The target is bacterial ribose 5-phosphate isomerase B: MRVALAADHAGVTLKELVKPVLDEMGVTYEDFGTHSMEAVDYPDFAARVARDVAGGRSDRGILVCGTAIGMAMAANKVRGIRAAPVGDLATARLSRSHNDANILALGARVTPTDLALAIVRAFLTTTFEGGRHERRVRKIAALEDGAALERPMSSSSAVSHTS

The starting binder is a nanobody: QVQLVESGGALVQPGGSLRLSCAASGFTGPPLLDSWYRQAPGKEREWVAAIRVDSGGTSYEDSVKGRFTISRDDARNTVYLQMNSLKPEDTAVYYCARIVQEDFLAEMYWGQGTQVTVSS

The predicted pose of the binder on its target:
């Protein structure tokens, strides 16, 4: 498993604490920044990770900002990304098992450090259940192409990525 | 008042070695992680190496693996970066950082930096 990491200036501390957890789990990673307390624009870092995951180089992404919300919003603009802003273990597991989330977003100012690290472990070890959840995930993907959530009577099964 | 003070930066030739030191003082919270970063002129700061305080476990950025070694001396409250086989691309200001646990959230502190220049 390979993980792409990034944070804005509010998330640098927590991002650095995630690395030892990944090392213990035998997970390889690449850190896309930031690396200082100088203010940065979080969408730039969300985009780096989201493109790496969408392109298939990394299996998962982890993004850290103050609340997780901005990182998740920005990453979700990248085609193929399902970013989950997570603040507890239940939603960490459900984001994987039900939603097939491929990016975890953490809030360094709002989630206790030990809980955030436990969330990382839960996110990276929980499998997607498939079944009825797969149909709903396909509908999320269809929104990226402007496709209707319900097919018209002259239905098209083609998603824009089927060439 | 917390302080991290780096020292040991110098001008060295390619292939040379340096040892950087980072002396920590004034910390009241338990340390979790000590690390080194670097910033070349006109570039973003990048992570170089980290060491876990509880286990001594180390990690390194790919371009420095096998050349750099991070270590701690608990008695002196000092973090080291041994840099071997230095290359011109290692030229940067090197910063140490310490993460401590403060209540429910961890906090990161930075040193002022020490200049390393690798040139013939």
């Amino acid at each position: 498993m390979r993980v792409a990491l990034a944070a804005d200036h509010a998330g640098v501390t927590l991002k650095e604490l995630v690395k030892p957890v990944l090392d213990e789990m035998g997970v390889t990673y690449e850190d896309f920044g930031t690396h200082s307390m100088e203010a940065v624009d979080y969408p730039d870092f969300a985009a780096r990770v989201a493109r790496d995951v969408a392109g298939g180089r990394s299996d998962r992404g982890i993004l850290v900002c103050g609340t997780a919300i901005g990182m998740a919003m920005a990453a979700n603009k990248v085609r193929g990304i399902r970013a989950a802003p997570v603040g507890d273990l239940a939603t960490a597991r459900l984001s994987r098992s039900h939603n097939d989330a491929n990016i975890l977003a953490l809030g360094a100012r709002v989630t206790p450090t030990d809980l955030a690290l436990a969330i990382v472990r839960a996110f990276l070890t929980t499998t997607f259940e498939g079944g009825r959840h797969e149909r709903r995930v396909r509908k999320i993907a269809a929104l990226e192409d402007g496709a209707a959530l319900e097919r018209p009577m002259s239905s098209s099964s083609a998603v824009s990525h089927t060439s | 008042q917390v302080q991290l003070v780096e020292s040991g930066g110098a001008l060295v030739q390619p292939g040379g070695s340096l040892r950087l030191s980072c002396a920590a003082s004034g910390f009241t919270g338990p340390p979790l992680l000590d690390s080194w970063y670097r910033q070349a002129p006109g570039k973003e700061r990048e992570w170089v190496a980290a060491i876990r305080v509880d286990s001594g476990g180390t990690s390194y950025e790919d371009s420095v693996k096998g050349r750099f070694t991070i270590s701690r001396d608990d008695a002196r409250n000092t973090v080291y970066l041994q840099m071997n086989s230095l290359k011109p691309e290692d030229t940067a200001v090197y910063y140490c950082a310490r993460i401590v646990q403060e209540d429910f959230l961890a906090e990161m502190y930075w040193g002022q930096g020490t200049q390393v220049t690798v040139s013939s």

The site combines a helical stretch of the target, including T13, E16, L17 and P20, with loops at H35 to M37 and A108 to P112, the latter leading into helical T113 and D114. The binder sets L32 and L33 of CDR1, R52 of CDR2 and I99 of CDR3 against the first stretch. More of CDR3 runs past target P112 and T113, while framework residues meet the H35 loop. Numbering is sequential along each chain and follows no antibody scheme.

None of these binders has been made or assayed; all structures and outcomes are computed.

Problem: How does Q101L affect the binder's recognition of the target?

Solution: Predicted recognition looks essentially the same. Glutamine and leucine at this CDR3 position both only graze target T113. Binder M108 gains a contact with target E16, to no evident benefit, and the starting design remains the baseline.

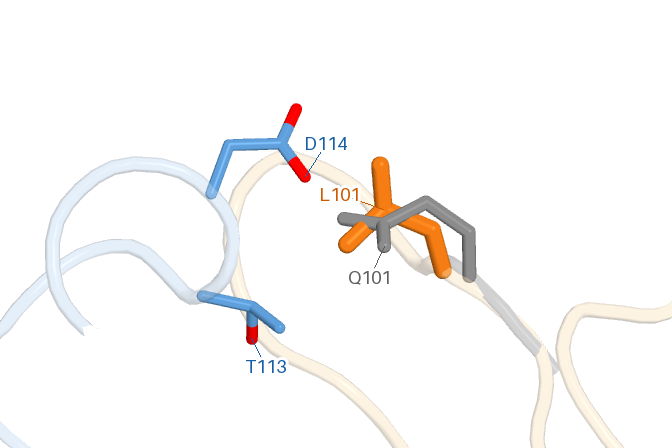
Q101L is shown near target T113 and D114, with the old side chain gray, the new one orange and target residues blue. Each close-up shows one of several predicted models, with close polar atoms joined by dashes; the description keeps to bonds found in a majority of the models.

Problem: After L32Y and I99S, does the binder attach better than before?

Solution: No, it is predicted to attach far less well. Binder L32 rests on target L17, and I99 on T13 and L17, but the variant cannot be placed reliably. A bulkier ring and a small polar serine may spoil this nonpolar patch, though their effects cannot be separated. Neither is kept.

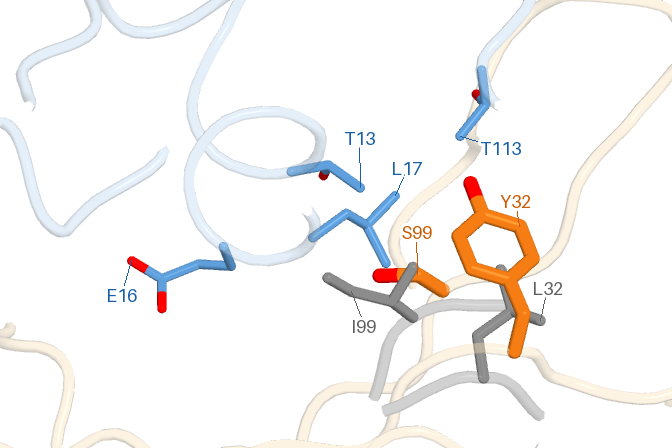
L32Y and I99S are shown with target T13, E16, L17 and T113.

Problem: Does I99K reduce the binder's affinity for the target?

Solution: Yes, it sharply reduces predicted affinity. Isoleucine's packing against target T13 and L17 gives way to an uncertain binding arrangement. Lysine is long and charged, probably a poor match for a spot that accommodates a compact, branched hydrocarbon. The baseline stands.

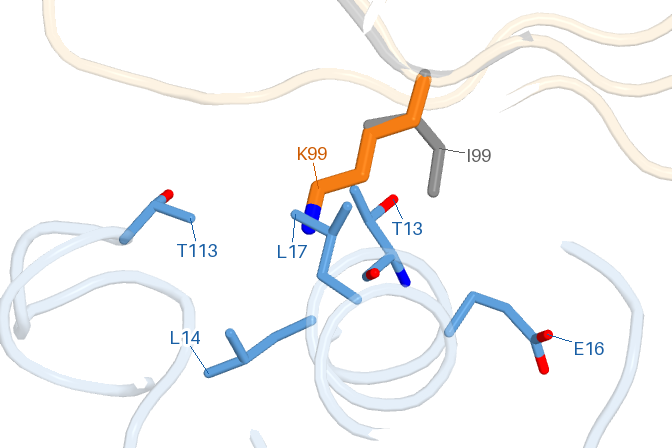
I99K, overlaid on the earlier design's pose, is shown with target T13, L14, E16, L17 and T113.

Problem: Does M108V make this a better binder?

Solution: No, the prediction is a far worse one. M108 in CDR3 lies against target T13, and with valine no dependable complex emerges. Perhaps flexible methionine reaches a surface that the shorter, branched valine cannot. M108 stays.

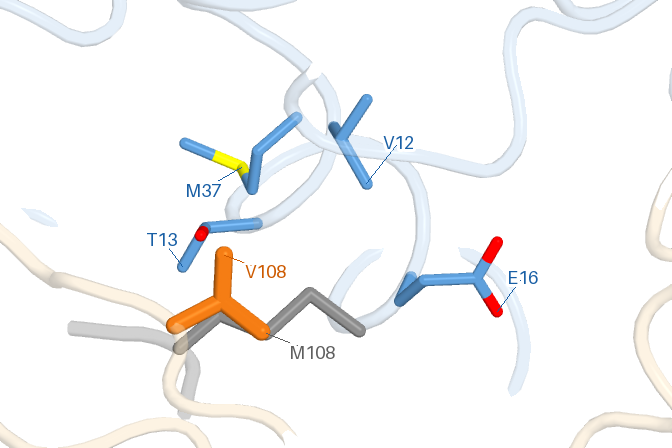
M108V is shown with target V12, T13, E16 and M37.

Problem: Do P30R and Q101L together raise, lower or preserve binding?

Solution: They raise predicted binding. P30 in CDR1 has no steady target contact, whereas R30 brushes target D114. L101 skims both T113 and D114, where glutamine skims only T113. Since Q101L alone is neutral, the gain seems to need P30R, alone or in combination, possibly through attraction between arginine and the acidic D114. Both mutations enter the baseline.

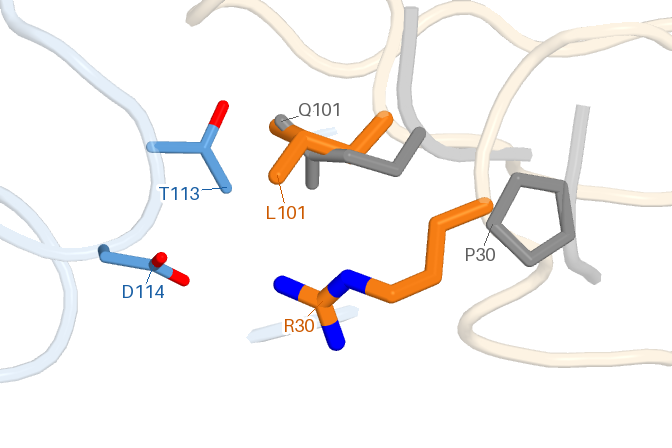
Q101L and P30R are shown with target T113 and D114.

Problem: What does I99N do to recognition of the target?

Solution: Predicted recognition suffers greatly. The baseline's I99 covers target T13 and L17, while the variant has no trustworthy placement. Asparagine is fairly close to isoleucine in size, so its polar amide and different shape are the likelier difficulties. The mutation is dropped.

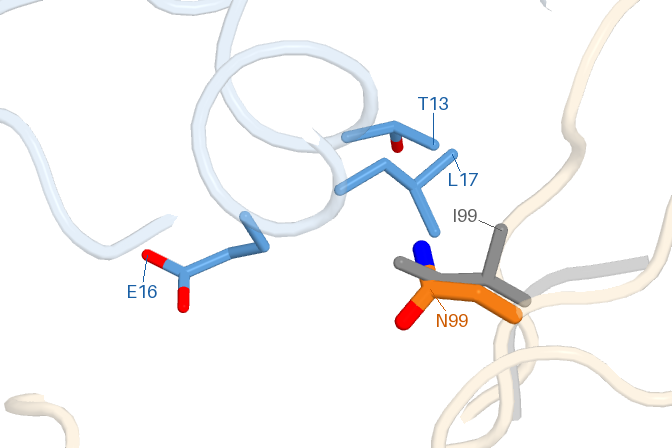
I99N is shown with target T13, E16 and L17.

Problem: With S59G, I99L and F104Y, does the binder attach better?

Solution: No, it is expected to attach far less well. In the baseline, S59 of CDR2 grazes target D23, I99 meets T13 and L17, and F104 of CDR3 leans on P112 while sharing a backbone hydrogen bond with T113. The variant's position on the target is too uncertain to show which mutation does the damage. None is kept.

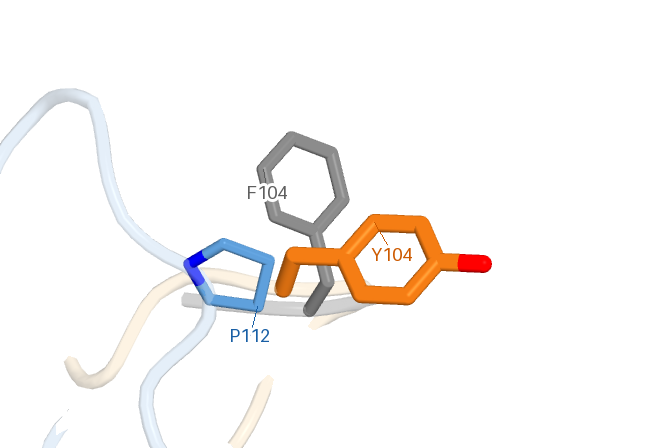
F104Y, overlaid on the earlier design's pose, is shown with target P112.

Problem: Do E102R, F104G and L105F, all in CDR3, reduce affinity?

Solution: No, they raise predicted affinity. L105 only skims the target's A108 to T113 segment, whereas F105 settles against V110, T111 and P112. G104 gives up the ring's contact with target P112 but retains the backbone hydrogen bond to T113, and binder L101 now rests on T113 too. Position 102 has no steady contact either way. Moving the aromatic ring along by one residue plausibly covers the loop better, though no mutation is isolated here. All three join the baseline.

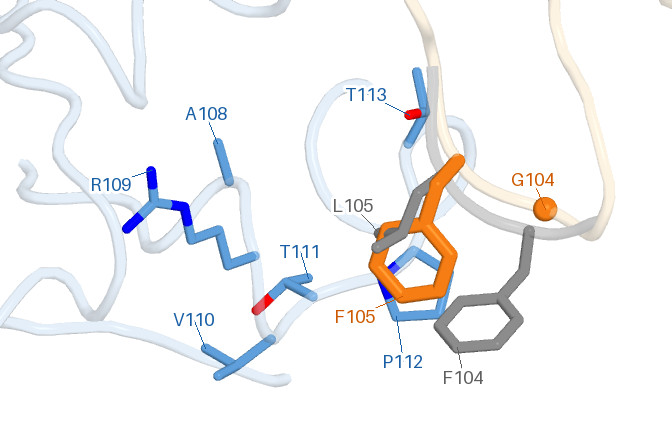
L105F and F104G are shown with target A108 through T113.

Problem: Do I99V and G104N make this a better binder?

Solution: No, a worse one by prediction. V99 still meets target T13 and L17, N104 keeps the backbone bond to T113, and binder M108 gains contact with target E16. These contacts do not explain the decline. Valine may fill the space less completely, or asparagine may restrict a backbone that benefits from glycine's freedom. The baseline is unchanged.

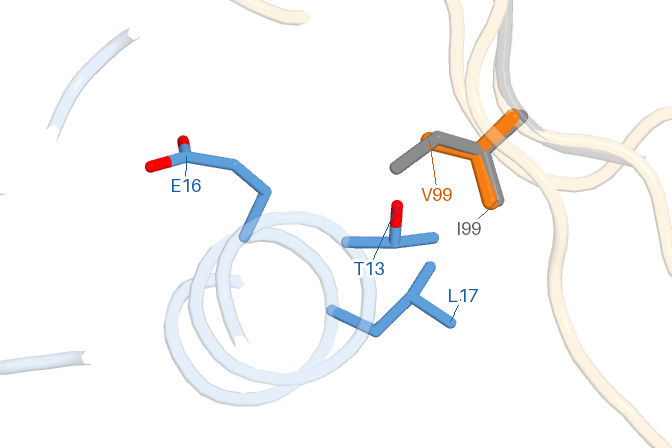
I99V is shown with target T13, E16 and L17.

Problem: Do L101Q, G104F and F105L raise, lower or preserve binding?

Solution: They lower computed binding. With these starting residues restored, position 101 goes from packing against target T113 to grazing it, and position 105 trades its seat on V110, T111 and P112 for glancing contacts. The backbone bond at 104 survives. This suggests that nonpolar packing here adds something beyond that bond, although individual shares remain unknown. The reversions are discarded.

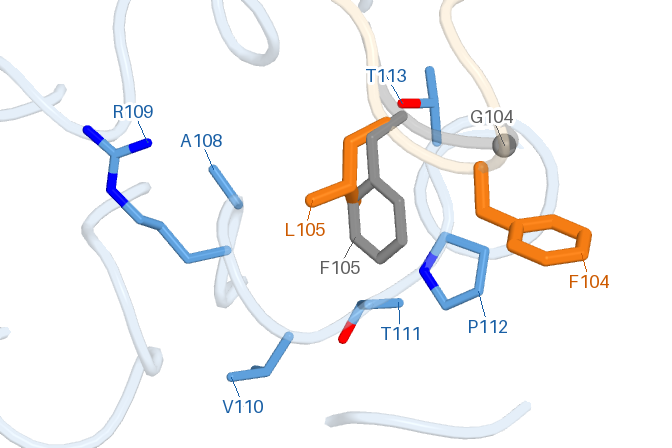
F105L and G104F are shown with target A108 through T113.

Problem: How does recognition respond to L33F?

Solution: Modelled recognition suffers badly. L33 in CDR1 lies on target E16 and L17, and phenylalanine keeps both while adding P20. The contacts alone do not account for the loss, but the rigid ring may crowd its neighbours. Touching more residues need not mean fitting better, and L33 stays.

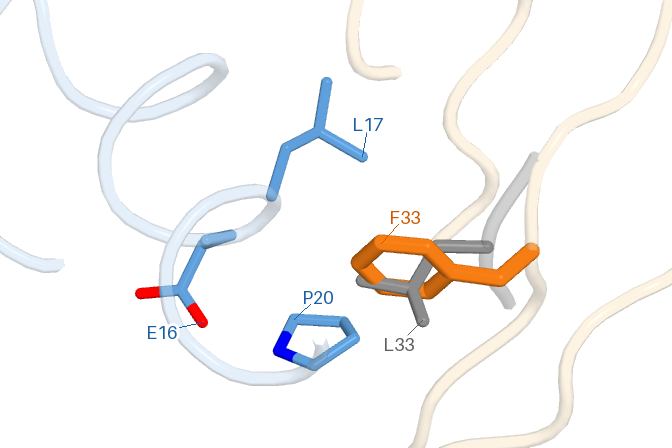
L33F is shown with target E16, L17 and P20.

Problem: Does the binder attach better after L33H?

Solution: No, it is predicted to attach less well. Histidine retains leucine's contact with target L17 but loses E16. Both a polar and a nonpolar ring now fall short, which suggests that leucine's branched, aliphatic shape suits this spot. The baseline holds.

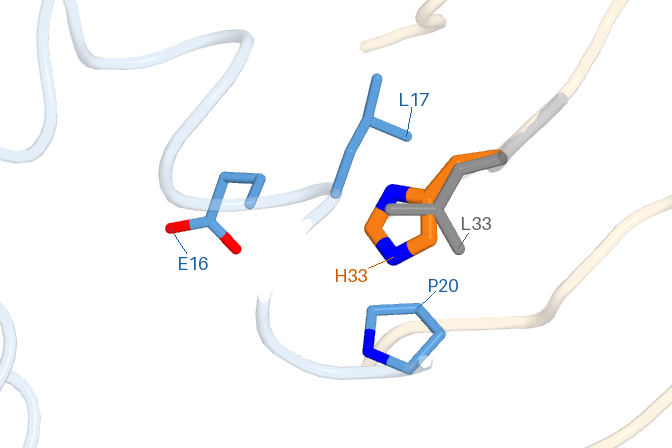
L33H is shown with target E16, L17 and P20.

Problem: Does R52V reduce affinity for the target?

Solution: No, it raises computed affinity. In the baseline, R52 of CDR2 lies against target P20 and hydrogen bonds to its backbone; the starting design's salt bridge to E24 is no longer seen. Valine keeps only the packing, and binder Y37 stops packing against target E16 while still hydrogen bonding to it. Lost contacts hardly explain a gain, but a small nonpolar group may cover proline without the cost of immobilising and desolvating arginine. R52V enters the baseline.

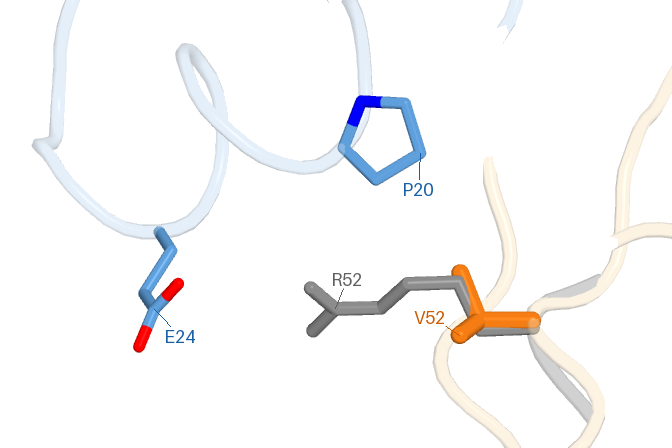
R52V is shown with target P20 and E24.

Problem: Does A106L make this a better binder?

Solution: No, it is predicted to make a far worse one. A106 in CDR3 nestles against target T113 and hydrogen bonds to it through the binder's backbone. The leucine variant finds no reliable placement, perhaps because its bulk pushes that backbone away. Alanine is retained.

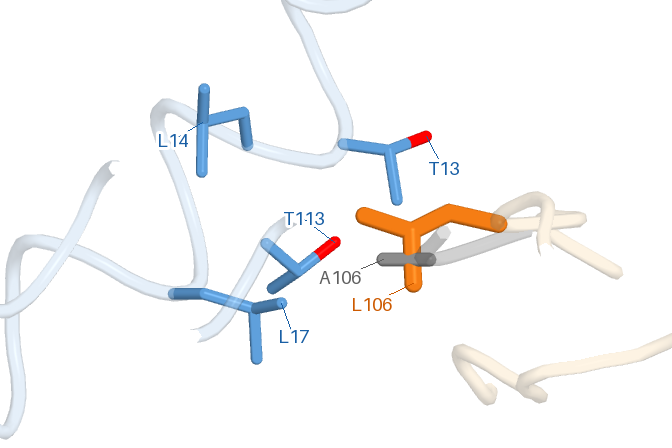
A106L is shown with target T13, L14, L17 and T113.

Problem: Does I99L alone raise, lower or preserve binding?

Solution: It lowers predicted binding steeply. Leucine contacts target T13 and L17 just as isoleucine does, so the contacts offer no explanation. The two are isomers, which points to branching close to the backbone as important. Valine shares that branching, and its variant falls less far, though with a second mutation and from a different baseline. I99 stays.

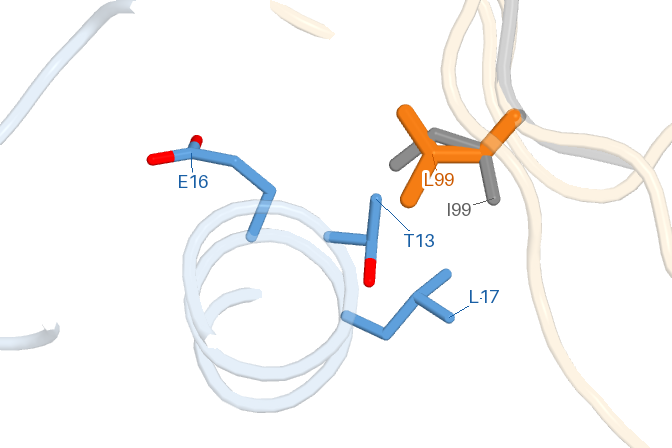
I99L is shown with target T13, E16 and L17.

The best design carries P30R, R52V, Q101L, E102R, F104G and L105F. Its interface is modelled with confidence, and it is predicted to bind far better than the start.

Its sequence is: QVQLVESGGALVQPGGSLRLSCAASGFTGRPLLDSWYRQAPGKEREWVAAIVVDSGGTSYEDSVKGRFTISRDDARNTVYLQMNSLKPEDTAVYYCARIVLRDGFAEMYWGQGTQVTVSS

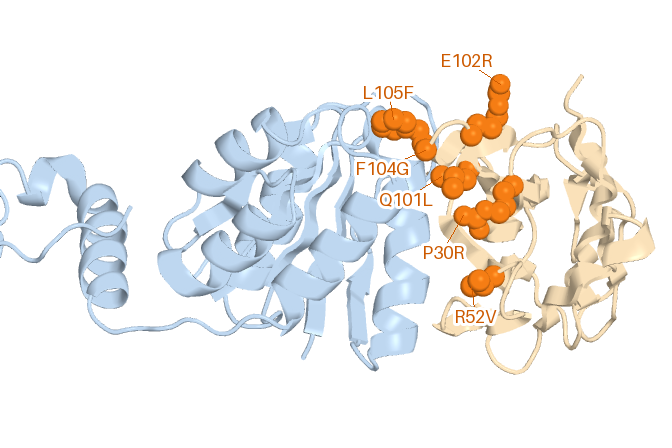
The final complex is shown with the target pale blue, the binder pale orange and side chains that differ from the start as orange spheres.

Against this target, the predictions favor closely fitted nonpolar side chains along the helix: binder I99 on T13 and L17, L32 and L33 around L17, M108 on T13, and a compact V52 on P20. At the V110 to T113 segment, they favor aromatic F105 in combination with L101 and G104, with backbone hydrogen bonds from G104 and the small A106 to target T113. Binder R30 near target D114 may help. Framework Y37, R45 and W110 contact target E16, S36 and M37 respectively, though no variant probes them.

The predictions argue against rings at binder position 33, leucine's bulk at 106 and valine at 108. They argue most consistently against replacing I99, since every variant that does so, whether with a charged, polar or similar nonpolar residue, fares worse.